# Reshaping a nanobody against a Bacteroidota monooxygenase

The target is an antibiotic biosynthesis monooxygenase from Bacteroidota: MSLPKNNFYAVIFSSTKNDTLEGYAEMDEITMNLAKEQPGYLGYESVNHENKGIFISYWESMDAIENWRKNATHQMAKSNAKNWYKRYLSQICLVESSHLFEKE

The starting nanobody, numbered sequentially along its chain: EVQLVESGGGLVQAGGSLRLSCAASGSFSNLAYTGWYRQAPGKQRVVVASISKKGSTNYSNSVKGRFTISRDNAKNTVYLQMNSLKPEDTAVYYCWLLYKTGSEYWGQGTQVTVSS

Modelled complex:
Amino acid sequence: MSLPKNNFYAVIFSSTKNDTLEGYAEMDEITMNLAKEQPGYLGYESVNHENKGIFISYWESMDAIENWRKNATHQMAKSNAKNWYKRYLSQICLVESSHLFEKE
Amino acid sequence: EVQLVESGGGLVQAGGSLRLSCAASGSFSNLAYTGWYRQAPGKQRVVVASISKKGSTNYSNSVKGRFTISRDNAKNTVYLQMNSLKPEDTAVYYCWLLYKTGSEYWGQGTQVTVSS
């Protein structure tokens, strides 16, 4: 995964999960794999701790994000979100600059 | 290849009922989700109702309380019971299957027209 230095988008999804997650693992795996194939997909980062999660996906453009929103499988996943989450927040951010450090 | 055949659409007066059926040529054994989408003229196709492999159902806000999705795994068939129909429910309704592999299949659609 190689991100541009600027002028790309991050979609930040922050969540707190319910106690019961029927169907979540299956849909999550399917949607993750499908997102990787979407035009304009750049990658992701995620962390989970207990029932809380932060998932960040990166996109080339607003058009790419909008096309992903219209995707039938993604629509199905979103329609089930109330069953899986006590709370969630989705934010679309423009990334204006980046600095990457990697230790050898 | 899985083929889906919808039936049960048609013209109905507002307040009426229709029952849609979708018969699949393939087994539901490795299915993750199935459901119904609809597309009104000039609009995008949107989810209406879904049912998971284990039977958990979900509905869009616009149809909740009026529509009921069900499934018969032995017949590889999914149903949509539509009650209290409104003119805004007029659309082509599509059956949809999503397998755990990520493969999806669509029916060719059945027209539902609700007259005032």

Every structure and effect described here is computed by a structural model, plausible but unverified by experiment.

## The binder's face against Met76

The first variant combines Y33I, N58E and W96D, and the predicted outcome is a loss of binding. In the starting design, the binder's Tyr33 rests against the target's Met27, Met76 and Asn80. Binder Trp96 covers target Thr73 and Met76, while binder Asn58 hydrogen-bonds to target Asn80 and Asn83. The model cannot place the variant reliably, so its new contacts are unknown. An aspartate beside a greasy methionine is a plausible liability, though no swap is tested alone.

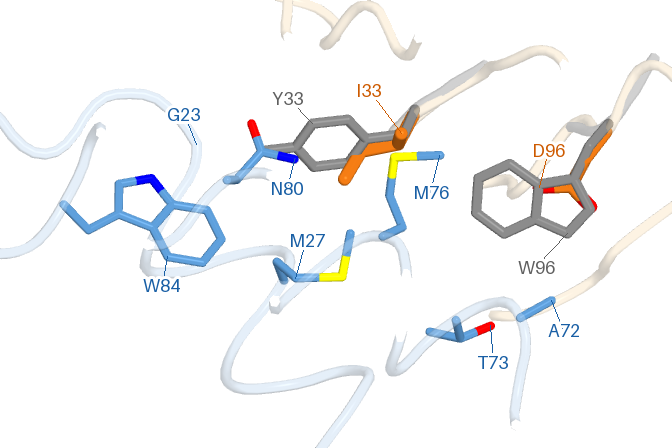
Y33I and W96D overlaid on the earlier pose near target Met27, Thr73 and Met76, with old side chains gray, new ones orange and target residues blue. Only one of the repeated predictions is pictured each time, with dashes for its possible hydrogen bonds; only those that persist from model to model count as bonds in the text.

With Y33H, K54H, W96K and E104Y, predicted binding worsens against the starting design, still the incumbent. Besides Tyr33 and Trp96, this alters binder Lys54, which lies against target Glu22, and binder Glu104, which grazes target Ala72 and Thr73. No dependable pose emerges. Both charges have now been tried at 96, hinting that the spot prefers a nonpolar ring.

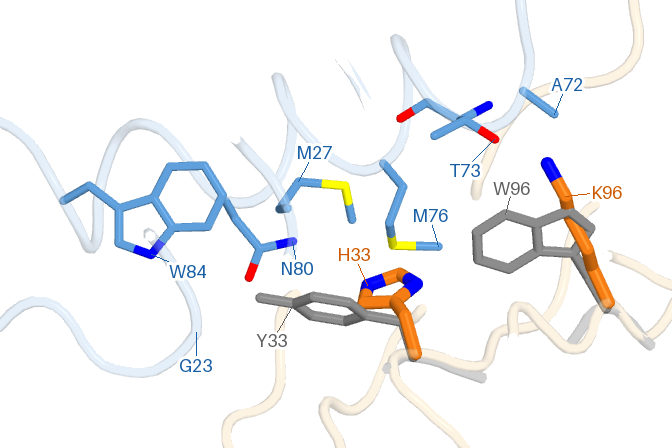
Y33H and W96K overlaid on the earlier pose, near target Met27, Thr73 and Met76.

Swapping in Y33D and S50K is expected to leave a weaker binder. The binder's Tyr33 and Ser50 both touch target Met76, and the variant finds no settled placement. Charged groups are costly to strip of water, and a methionine offers little in return, which may explain the loss.

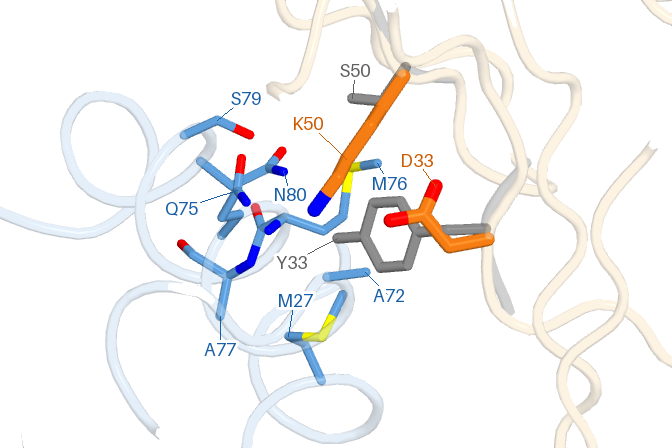
Y33D and S50K overlaid on the earlier pose, beside target Met27, Met76 and Asn80.

The computed call for Y33E with S56T is a loss, again without a trustworthy pose. Binder Ser56 only brushes target Glu22 and Asn83, and threonine is a mild change. Suspicion therefore falls on the glutamate, which would bring a charge to the target's methionines. The starting design stays.

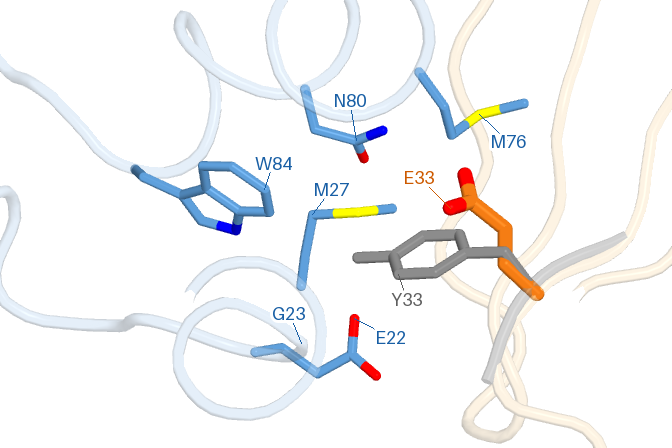
Y33E overlaid on the earlier pose, facing target Met27, Met76 and Asn80.

## CDR1 and the CDR2 edge

The CDR1 swaps N30G and T34V are predicted to be strongly favorable, and this variant becomes the incumbent. Neither position holds a steady target contact before or after, although binder Trp96 now also reaches target Ala72. The contacts hardly explain so large a gain. Glycine permits unusual backbone angles and valine suits a protein's interior, so a better-settled loop is one possibility.

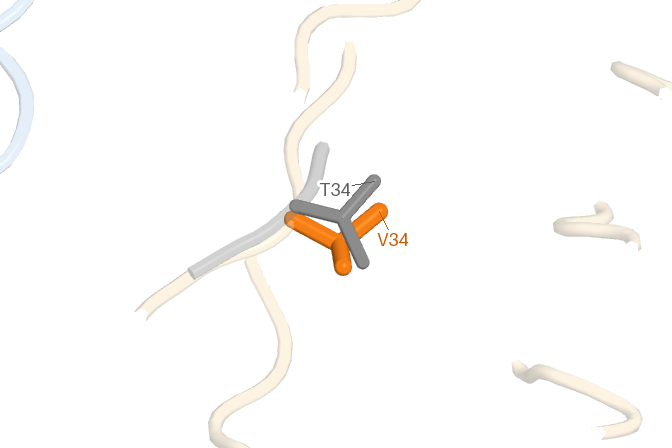
T34V in the binder, with no target residue close enough to be drawn.

F28L, S52N and S56A together bring a modelled gain, and all are carried forward. Binder position 28 stays clear of the target, Asn52 keeps the hydrogen bond that serine made to target Glu22, and Ala56 gives up serine's faint contacts. Elsewhere, binder Leu98 picks up target Thr73, while binder Lys100 loses a salt bridge to target Glu26. That bridge looks dispensable, but the source of the gain is unclear.

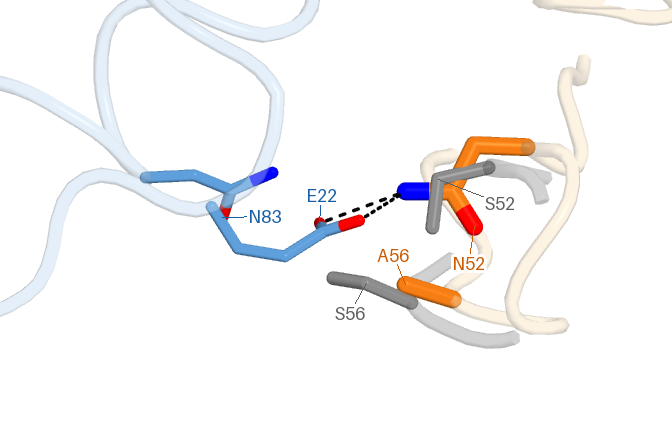
S52N and S56A, shown with target Glu22 and Asn83.

## The loops around Glu26, Met27 and Ile30

The predicted outcome of L98R, Y99D and G102L in CDR3 is a large loss. The incumbent's Leu98 nestles against target Met27, Ile30 and Thr73, while its Tyr99 and Gly102 skim Ile30. The variant cannot be positioned with confidence. Arginine and aspartate would bring charge to a largely nonpolar patch, and leucine may crowd the space that glycine leaves open.

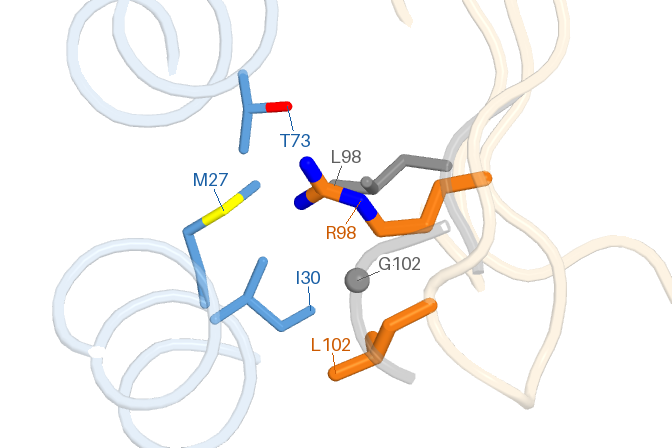
L98R and G102L overlaid on the earlier pose, near target Met27, Ile30 and Thr73.

For Y33F, V34M, K53S and N58T, the modelled verdict is much worse binding. Binder Phe33 keeps tyrosine's partners and adds target Gly23 and Trp84, while Met34, like valine, stays off the target. The polar contacts suffer. Binder Ser53 lacks lysine's salt bridge to target Glu26, although binder Lys100 regains its own. Binder Thr58 touches target Asn80 but loses asparagine's hydrogen bonds to Asn80 and Asn83, and binder Asn52 lets go of target Glu22. Those losses may outweigh the wider packing.

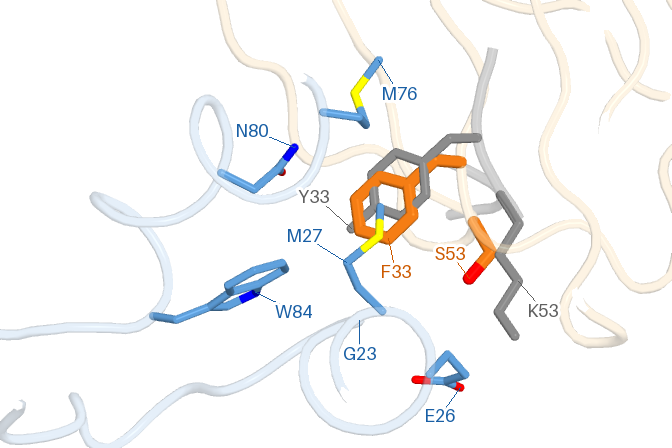
Y33F and K53S, with target Glu26, Met27, Met76 and Trp84.

Introducing L31V, A32L and T101S should, by prediction, make a stronger binder, and this variant takes over as the incumbent. Binder positions 31 and 101 have no lasting target contact in either form. At 32, alanine scarcely reaches target Glu26, whereas leucine lies against it. Glutamate has a nonpolar stem beneath its charge, so this fit is a reasonable explanation, even though binder Leu98 slips away from target Thr73.

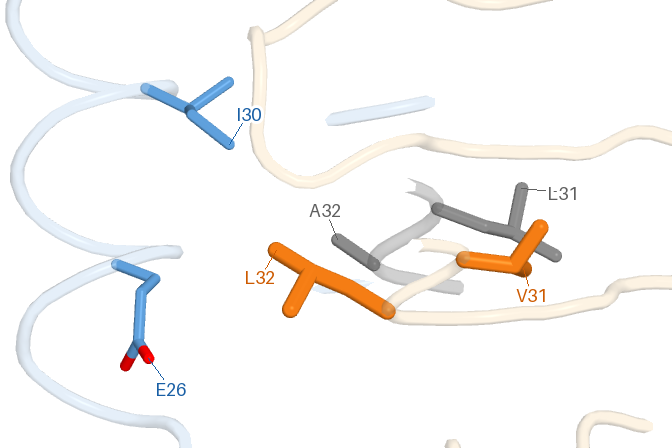
A32L and L31V, next to target Glu26 and Ile30.

The computed call for L98I, Y99F, K100M and G102M is a heavy loss. In the incumbent, Leu98 meets target Met27 and Ile30, and the other three residues lightly touch Ile30. The variant has no reliable pose, despite using only nonpolar replacements. Greasiness alone seems insufficient: isoleucine branches closer to the backbone than leucine, and methionine at 102 removes glycine's flexibility.

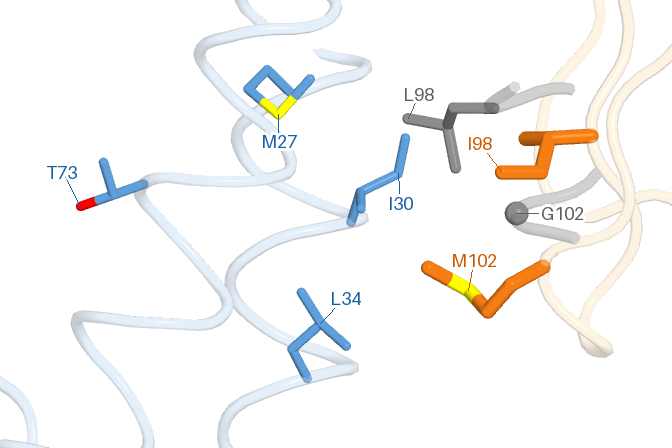
G102M and L98I, near target Met27, Ile30 and Thr73.

## Positions 32, 33 and 50 along the target helices

L32N, Y33M and K53R are predicted to be strongly unfavorable. Binder Asn32 touches target Ile30 instead of Glu26, Met33 keeps target Met27 and Met76 but drops Asn80, and Arg53 fails to preserve lysine's bridge to Glu26. Binder Asn58 trades its hydrogen bond to target Asn80 for one to the Ser79 backbone, while binder Ser50 bonds to Asn80. Losing the hold of both 32 and 53 on Glu26 may be what hurts.

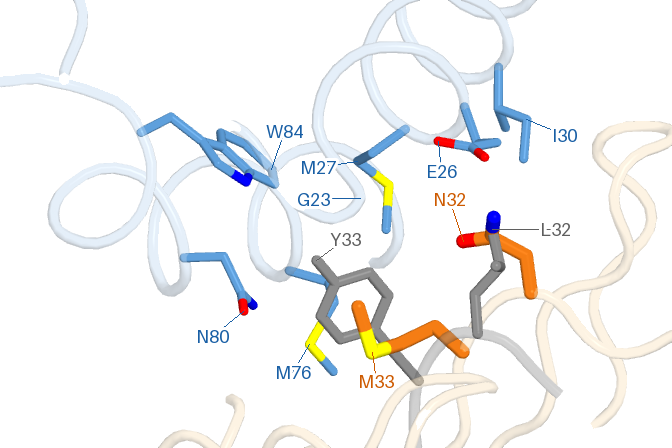
Y33M and L32N, with target Glu26, Met27, Ile30 and Met76.

Y33E, S50P and L98Q bring a steep drop in modelled binding, and no credible pose. The incumbent's residues at these positions together cover target Met27, Ile30 and Met76. Glutamate and glutamine would put polar groups against that oily surface, and proline could distort the binder's strand at 50.

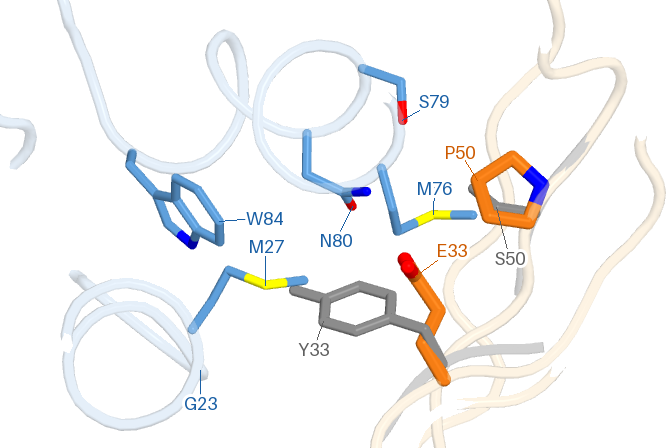
Y33E and S50P overlaid on the earlier pose, near target Met27, Met76 and Asn80.

The predicted outcome of Y33L, G35R and L98W is a large loss, with the nanobody docking differently. Binder Leu33 sits against target Glu26, away from the methionines. Binder Gly35 hardly touched target Met76, but Arg35 forms a salt bridge with target Glu22 and hydrogen-bonds to the backbone of Lys78 and Ser79. Binder Trp98 keeps target Met27 and Ile30 and spreads to Glu26, Gln75, Lys78 and Ser79. The added bulk may not fit the original arrangement, and the new contacts apparently do not compensate.

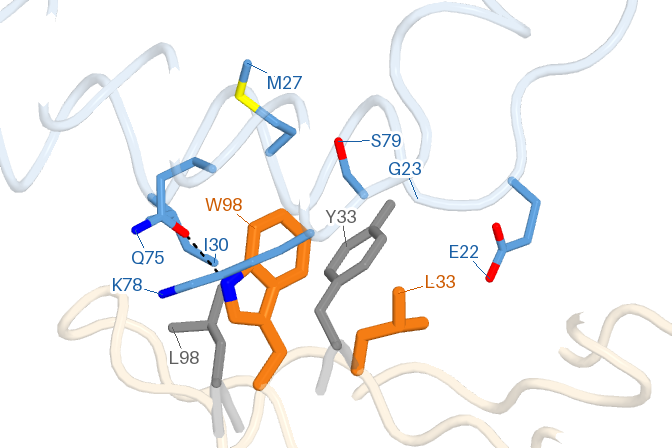
L98W and Y33L, with target Glu22, Met27, Ile30, Gln75 and Ser79.

With L32M, S50H and G102T, predicted binding worsens sharply and the model cannot settle on a placement. The swaps alter the binder's contact with target Glu26 at 32, with Met76 at 50, and its light touch on Ile30 at 102. Serine and glycine are both small, so crowding is a possible cause. The incumbent stands.

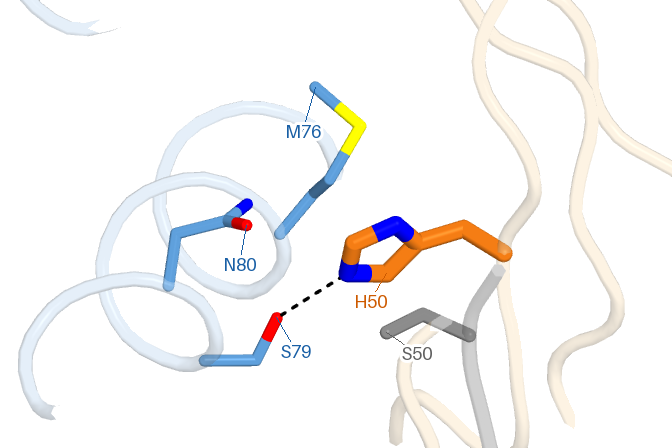
S50H, beside target Met76, Ser79 and Asn80.

Swapping in Y33V, K54G, S103T and E104S is expected to give a stronger binder, and the variant becomes the incumbent. Binder Val33 retains only target Met76, but neighbors take up tyrosine's other partners: binder Leu32 reaches Met27 and binder Ser50 hydrogen-bonds to Asn80. Binder Gly54 replaces lysine's contact with target Glu22 with a backbone hydrogen bond, and binder Asn58 gains target Ser79. Binder Thr103 and Ser104 make no steady contact, and the bridge from binder Lys53 to target Glu26 disappears. Smaller side chains may let the surfaces fit more closely, though no single swap can take the credit.

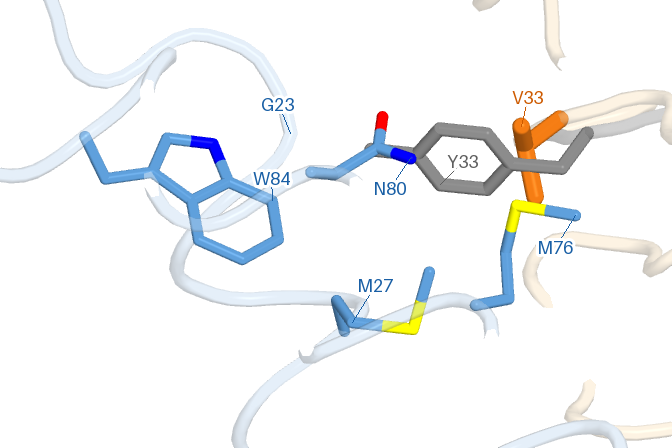
Y33V, facing target Met27, Met76 and Asn80.

The computed call for L32Q, V33W and S50P is a large loss. Binder Trp33 spans target Gly23, Glu26, Met27, Ile30 and Met76, far more than valine does. However, binder Gln32 loses Met27 and only grazes Glu26. Binder Pro50 touches Met76 and Ser79 but has no hydroxyl to bond with Asn80. The big ring seems unable to make up for what its neighbors surrender.

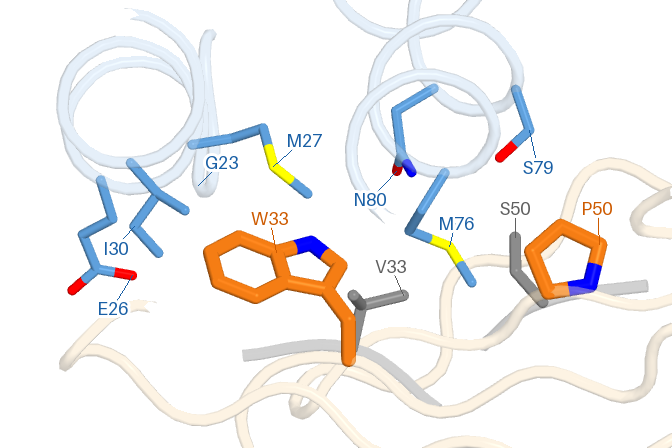
V33W and S50P, with target Glu26, Met27, Ile30, Met76 and Asn80.

## What this target wants from a binder

The best design overall is the variant that introduced Y33V, K54G, S103T and E104S, which also inherits N30G, T34V, F28L, S52N, S56A, L31V, A32L and T101S. Its predicted binding is far better than the start's, and its interface is modelled with confidence.

Its sequence is: EVQLVESGGGLVQAGGSLRLSCAASGSLSGVLVVGWYRQAPGKQRVVVASINKGGATNYSNSVKGRFTISRDNAKNTVYLQMNSLKPEDTAVYYCWLLYKSGTSYWGQGTQVTVSS

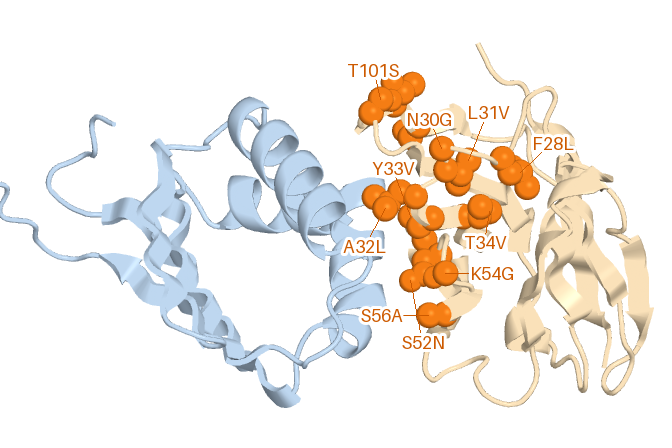
The final complex, with the target pale blue, the binder pale orange and side chains that differ from the start as orange spheres.

The predictions favor well-fitted nonpolar cover for the target's Met27, Ile30 and Met76. In the binder, that means leucine at 32 against Glu26 and Met27, leucine at 98 against Met27 and Ile30, and tryptophan at 96 over Ala72, Thr73 and Met76. Position 33 accommodates tyrosine, or valine alongside its accompanying swaps. The untested framework residues Tyr37, Arg45, Val47 and Trp106 hold the target around Ala72 and Gln75.

Around that core, the model favors small, neutral hydrogen-bond partners: binder Ser50 for target Asn80, Asn58 for Asn83, and the Gly54 backbone for Glu22. Salt bridges to Glu26 appear optional. Away from the interface, Gly30 and Val34 are favored as a pair.

The predictions argue against charge at binder positions 33, 96 and 98, polar residues at 32, and replacing the small residues at 35, 50 and 102. Every variant combines swaps, so these preferences remain inferences, but a side chain that touches more of the target does not reliably improve predicted binding.